# Designing a minibinder for a Bacteroidota 8-oxo-dGTP diphosphatase

Our target is 8-oxo-dGTP diphosphatase from Bacteroidota.

Target sequence: MQSAIRVTCAIIFENKQVLCAQRSKNMSHPLLWEFPGGKIEERETESACIIREIKEELNIEINILERLESHYHTYPQKKEIELIPFICGYKSGNFKLKEHKEIRWVPICEIDQLDWAAADIPIMKFILNKYCSLQKISK

Starting binder: NEKRRQEEELYELIKEVLIFQQDEEVFEEFKELFERIKDRLEEEARKLIEELYEAFKKEDYERAYEVYEKLAEYRRRNR

Modelled complex:
Amino acid sequence: MQSAIRVTCAIIFENKQVLCAQRSKNMSHPLLWEFPGGKIEERETESACIIREIKEELNIEINILERLESHYHTYPQKKEIELIPFICGYKSGNFKLKEHKEIRWVPICEIDQLDWAAADIPIMKFILNKYCSLQKISK
Amino acid sequence: NEKRRQEEELYELIKEVLIFQQDEEVFEEFKELFERIKDRLEEEARKLIEELYEAFKKEDYERAYEVYEKLAEYRRRNR
Repeated sequence: MQSAIRVTCAIIFENKQVLCAQRSKNMSHPLLWEFPGGKIEERETESACIIREIKEELNIEINILERLESHYHTYPQKKEIELIPFICGYKSGNFKLKEHKEIRWVPICEIDQLDWAAADIPIMKFILNKYCSLQKISK
Repeated sequence: NEKRRQEEELYELIKEVLIFQQDEEVFEEFKELFERIKDRLEEEARKLIEELYEAFKKEDYERAYEVYEKLAEYRRRNR
């Protein structure tokens, strides 16, 4: 029996902003914000998964910079989730939302102003702490 | 140990330039460290980072991502 469901997500940067996605009314945890991604399929690598999910969900292409450490989260009465984050850059494409209510390019230092899904909060805080601080160094 | 720390810092700066593509101060920090340690880098790494440096100067980030992938592969081989 597997101990956790493996789910990738992408932290996509462009122009000192991070792409944030709002879950639709019809999704679990409705109207909360997340880093877009999805479950790894059978015989699929983590990297192939995130590229496929972003193309399917948003209709864009991304560049992968780094795989970050997994974060584990358990929702009440659900299996544990292993959330596998990738630092990415926007590459190309025109956004076409398949399920999300909204996407938003948010300045790095402002991402904590959104209402995040619980599983994503530790990752959002890591990004804020690391990359907002680096942005201020350039001053 | 100091050499290793500076190399790791350089790799972090490369990622930061790719993340903060239009930030002149991040690029200058990368440039200054690279110039300081480039003669101490292994030859394959130095050449790849020189290609990155040239791509960054031209703001050719598509090329920069291509070279970055080669550098990441190099680093995996030399862990």

Every structure and every effect on binding here is predicted by a model, not measured.

## Trial 1

We begin with K15→M/I19→T/E25→Y/Y68→Q in the binder. K15 forms a salt bridge with target E66, and I19 nestles among target F13, L65, I87 and Y131. E25 meets target S138 and K139, while Y68 hydrogen-bonds to the backbone of target L65.

The variant ranks far worse, so we keep the starting design. The model cannot place it reliably, perhaps because polar threonine suits that hydrophobic patch poorly.

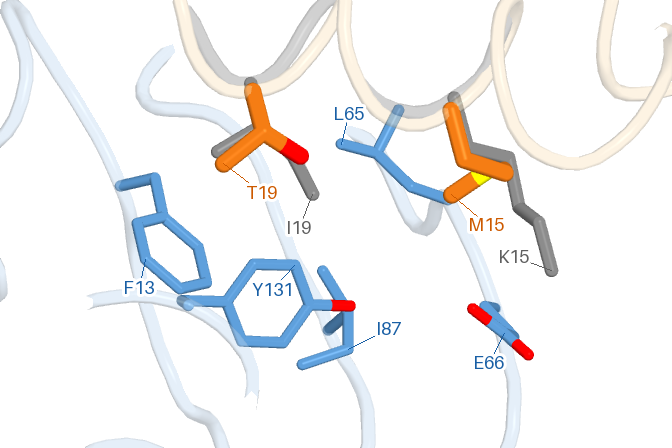
I19→T/K15→M near target F13, E66 and Y131, with old side chains gray, new ones orange and target residues blue. Dashes in these pictures mark polar contacts in a single prediction; only those that persist from model to model count as bonds in the text.

## Trial 2

Next comes Q22→A/E25→Y/V26→Q. Q22 has no lasting partner, E25 meets target S138 and K139, and V26 grazes S138.

The ranking hardly moves, and we stay put. Y25 now leans on target I137 and Q26 brushes target L134, apparently an even trade.

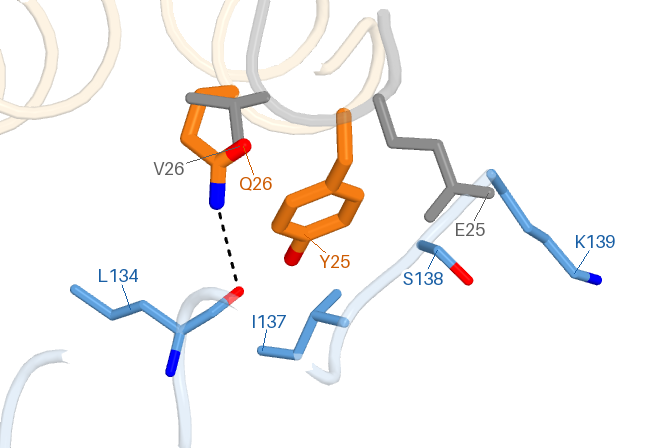
E25→Y/V26→Q beside target L134, I137, S138 and K139.

## Trial 3

Now take E2→L/K15→V/L18→F, all in helix 1. E2 makes no steady contact, K15 pairs with target E66, and L18 rests on target L65.

This brings a large predicted gain and becomes the running best. V15 and F18 both lie against target L65, and binder F20 picks up target K16. Two salt bridges disappear, so hydrophobic packing may matter more here, though we cannot credit any one substitution.

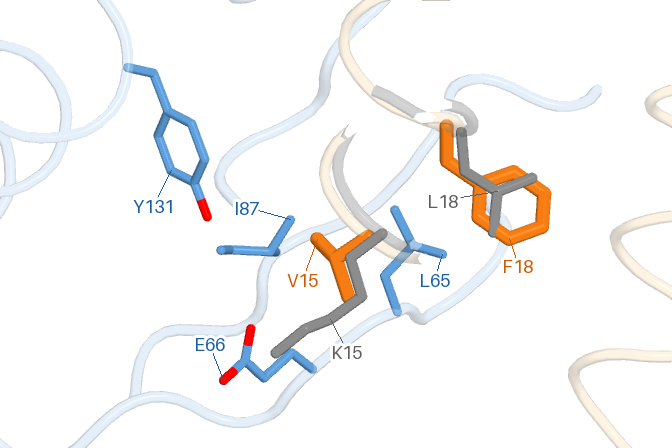
K15→V/L18→F with target L65, E66, I87 and Y131.

## Trial 4

To that design we add E25→R/E62→A/Y68→H/A72→S. E25 only skims target I137 and S138, Y68 holds target L65, and the other two lack partners.

The variant comes out ahead in the prediction, and all four substitutions carry forward. R25 packs against both its target neighbours and hydrogen-bonds to the I137 backbone, while H68 keeps the packing but loses the hydrogen bond. Binder E12 and R75 gain salt bridges to target K130 and E66, respectively. These new polar links may share the credit.

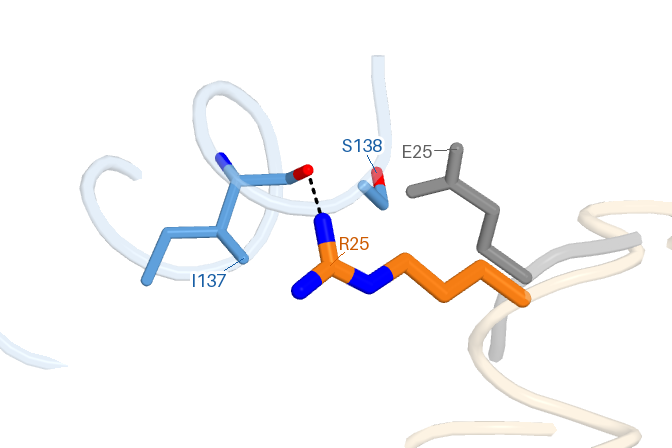
E25→R beside target I137 and S138.

## Trial 5

What about V15→S/I19→W/Y65→S/R75→Y? On the target, V15 touches I87, I19 touches F13 and Y131, Y65 covers N63 and L65, and R75 pairs with E66.

The predicted loss is large, and no convincing complex emerges. Tryptophan may be too bulky for the space isoleucine fills.

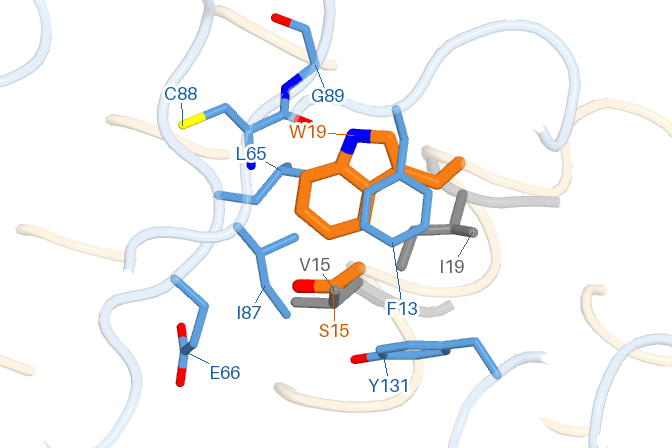
I19→W/V15→S, laid onto the earlier design's pose, near target F13, I87 and Y131.

## Trial 6

Still working from trial 4, we try I14→V/V15→K/E16→D/V26→I. I14 has no partner, V15 and E16 rest on target I87 and L134, and V26 grazes target S138.

This ranks worse. K15 recovers its salt bridge to target E66 but sits near the positive target K130, and the shorter D16 scarcely reaches L134. Binder R75 loses its own bridge to E66, so we may be swapping bridges while adding repulsion.

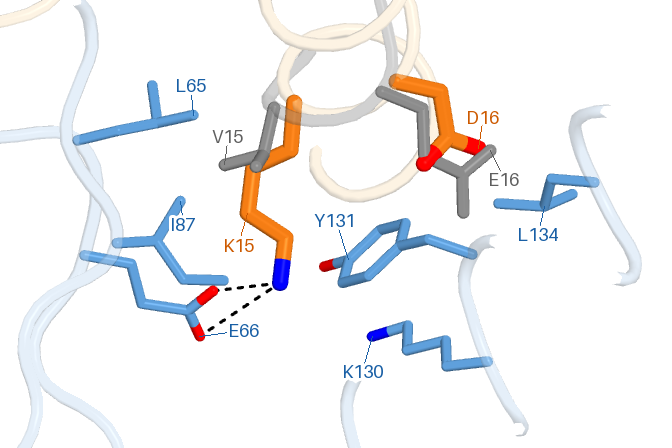
V15→K/E16→D among target E66, I87, K130 and L134.

## Trial 7

Consider E16→D/F18→R/I19→V/R75→K. In order, the old residues meet target L134, L65, the F13 and Y131 pair, and E66.

The design falls far behind in the prediction, with no dependable placement. Putting a charge against leucine while trimming the neighbouring hydrophobic side chain is a plausible cause.

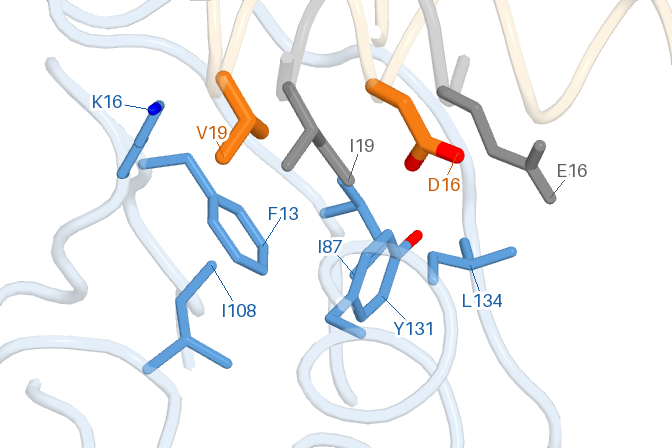
I19→V/E16→D near target F13, Y131 and L134.

## Trial 8

Our next set is Q6→V/V26→I/K31→R. Only V26 reaches the target, lightly, at S138.

It is predicted to be harmless, but is not kept. None of the new side chains makes steady contact, which probably explains the tie.

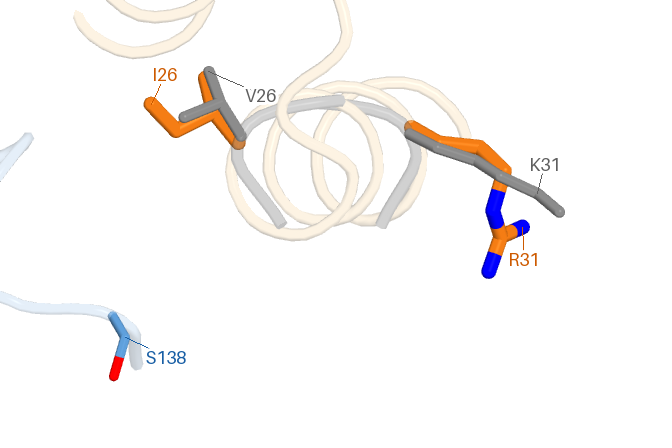
V26→I/K31→R with target S138.

## Trial 9

We turn to F18→L/D23→T/R25→Y/Y65→F. F18 and Y65 share target L65, while D23 and R25 hydrogen-bond to target S138 and I137.

This one ranks far worse. All four replacements still touch the target, but both hydrogen bonds vanish, and binder V15 leaves target I87. Those losses, along with a smaller side chain at 18, could add up.

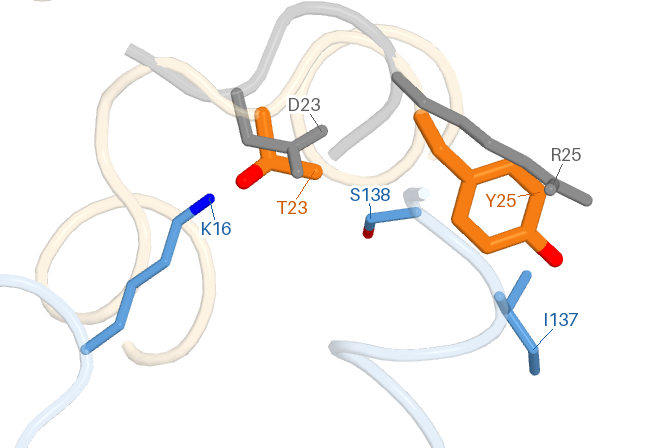
R25→Y/D23→T near target K16, I137 and S138.

## Trial 10

Here we have I19→V/F20→L/Y65→E/H68→I. F20, in the binder's loop, spans target K16, I108, Y131, L134 and Q135. I19 meets target F13 and Y131, and Y65 and H68 both touch target L65.

The result is a predicted loss. V19 keeps its partners, but L20 no longer reaches target K16 or I108. E65 hydrogen-bonds to target N63 while leaving target L65. Reduced hydrophobic coverage seems a likely cost.

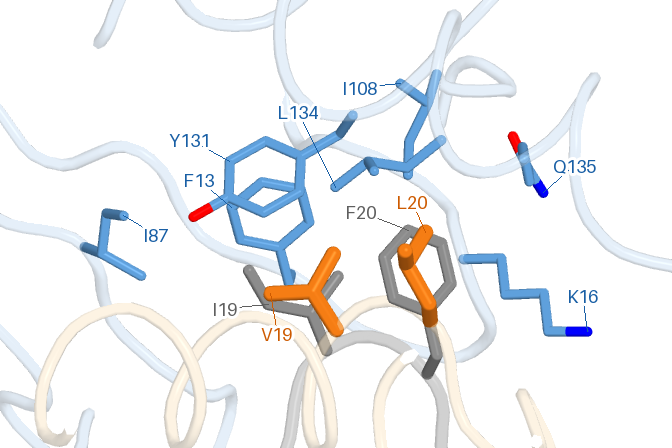
F20→L/I19→V among target F13, K16, I108 and Y131.

## Trial 11

Now for N1→S/Q6→V/R40→L/A55→L, where none of the old residues steadily touches the target.

The prediction is essentially level, and the running best stands. The replacements find no partners either, so the interface presumably feels little difference.

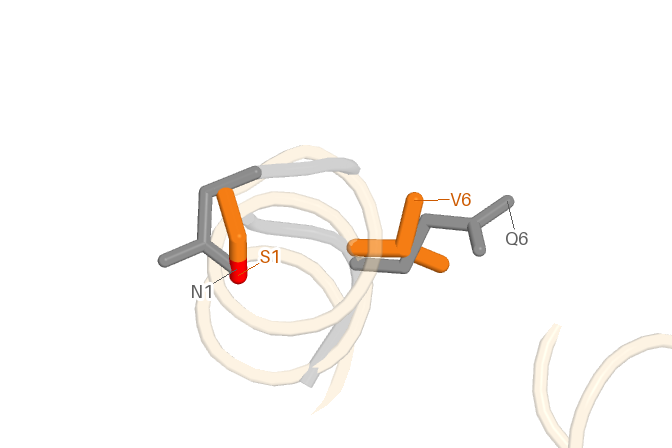
N1→S/Q6→V, with no target residue near enough to draw.

## Trial 12

Next is E16→A/D23→A/Y65→L/S72→A. On the target, E16 rests on L134, D23 hydrogen-bonds to S138, Y65 covers N63 and L65, and S72 brushes L65.

It ranks about the same and is set aside. A23 still touches target S138, and the new leucine keeps target N63. This suggests that neither the aspartate's hydrogen bond nor the tyrosine ring is essential.

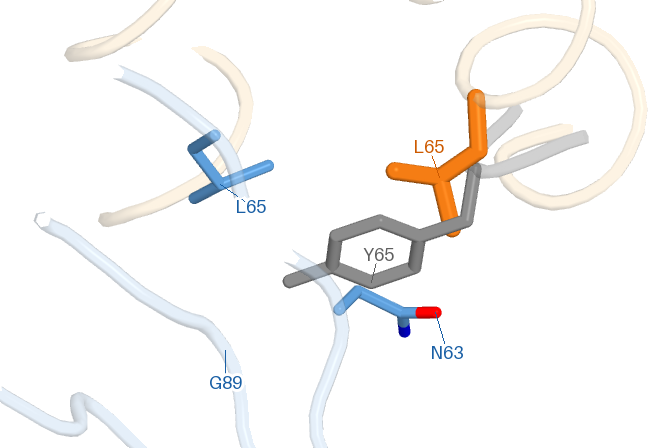
Binder Y65→L beside target N63, L65 and G89.

## Trial 13

Take I19→F/F20→S/H68→I. I19 and F20 share target Y131 within a broad hydrophobic patch, and H68 lies on target L65.

The combination is predicted to be very harmful, leaving the binder's position uncertain. We might suspect crowding at 19 and lost packing at 20.

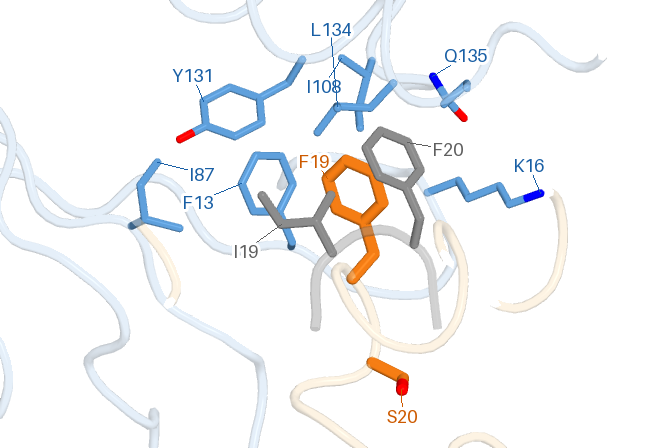
I19→F/F20→S near target F13, I108, Y131 and L134.

## Trial 14

How about E12→V/V15→R/I19→L/R25→M? E12 pairs with target K130, V15 touches target I87, I19 meets target F13 and Y131, and R25 bonds to target I137.

We get a large predicted loss, even though R15 bridges to target E66 and L19 touches more neighbours. The salt bridge at 12 and the hydrogen bond at 25 are gone, and the new contacts apparently cannot compensate.

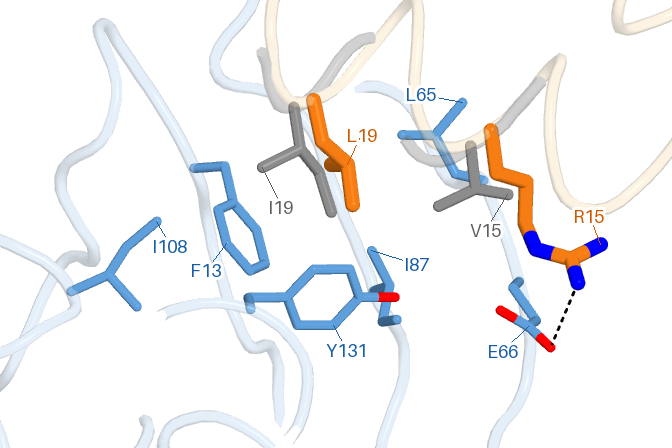
I19→L/V15→R among target F13, L65, E66 and I87.

## Trial 15

We move to E12→K/E16→N/F20→Y/R75→K. E12 and R75 bridge to target K130 and E66, while E16 and F20 share target L134.

The variant comes out behind in the prediction. Y20 adds hydrogen bonds to the backbone of target Y131 and Q135, but losing both salt bridges may outweigh them.

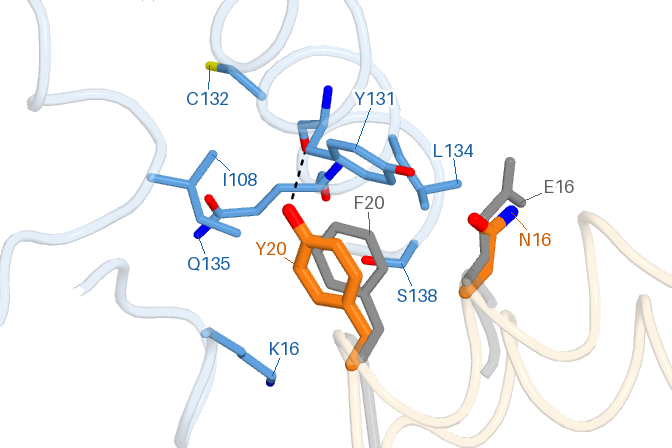
F20→Y/E16→N near target Y131, L134 and Q135.

## Trial 16

Now consider V15→S/Y65→W/R75→H. V15 sits on target I87, Y65 on target N63 and L65, and R75 pairs with target E66.

It ranks much worse. W65 extends to target G89, but S15 makes only glancing contact, H75 has no partner, and binder R25 loses its hydrogen bond. The larger ring seemingly cannot repay those losses.

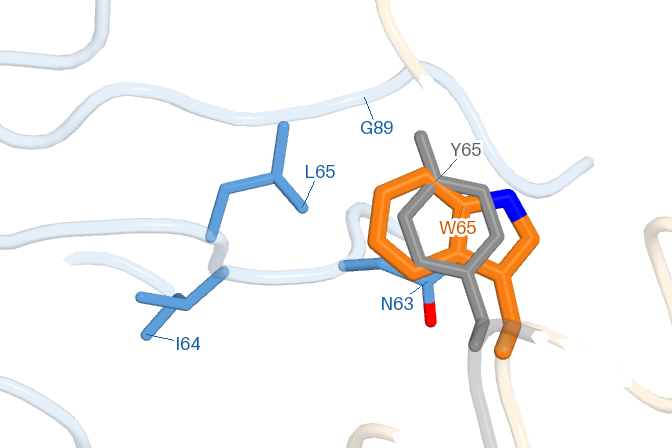
Y65→W beside target N63, L65 and G89.

## Trial 17

Here the substitutions are V15→H/E16→F/H68→P, at residues touching target I87, L134 and L65, respectively.

The predicted loss is large, and the model settles on no trustworthy arrangement. Proline may disrupt helix 4, and two new rings may crowd the face of helix 1.

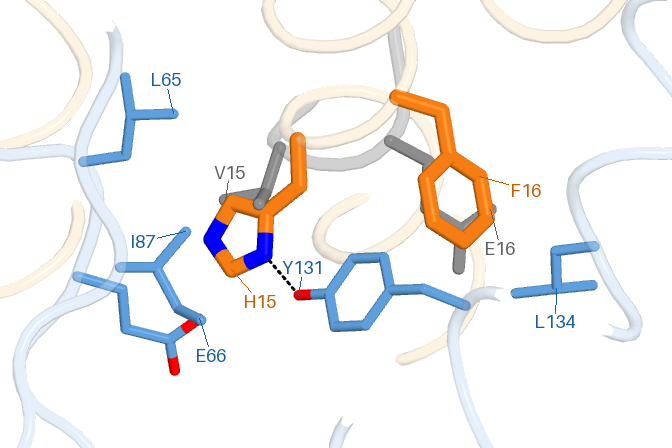
V15→H/E16→F near target L65, I87 and L134.

## What the predictions favor

The best design overall comes from trial 4. It carries E2→L/K15→V/L18→F/E25→R/E62→A/Y68→H/A72→S and ranks far better than the start, with a confidently predicted interface.

Final binder: NLKRRQEEELYELIVEVFIFQQDERVFEEFKELFERIKDRLEEEARKLIEELYEAFKKEDYARAYEVHEKLSEYRRRNR

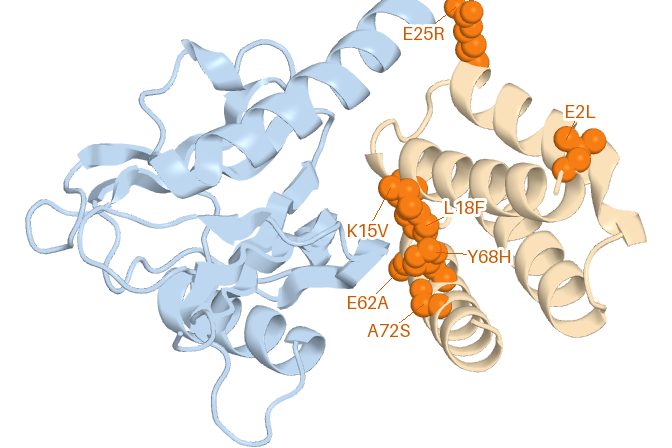
The final complex, with the target pale blue, the binder pale orange and side chains that differ from the start as orange spheres.

So what does this target want? Substitutions always came in groups, so each lesson is an inference. The predictions favor a closely fitted hydrophobic centre on the binder: compact V15 against target I87, aromatic F18 on target L65, branched I19 against target F13 and Y131, and the F20 ring reaching target I108 and L134.

Around it, they favor arginine at 25, donating a hydrogen bond to the target's I137 backbone, and E12 and R75 opposite target K130 and E66. Binder Y65 and H68 add packing on target L65, although leucine at 65 appears tolerated, as do alanines at 16 and 23.

They argue against polar or long side chains at 15, a charge at 18, proline in helix 4, and giving up the flanking salt bridges. Above all, they favor keeping I19 and F20, since every variant that replaces either comes out behind.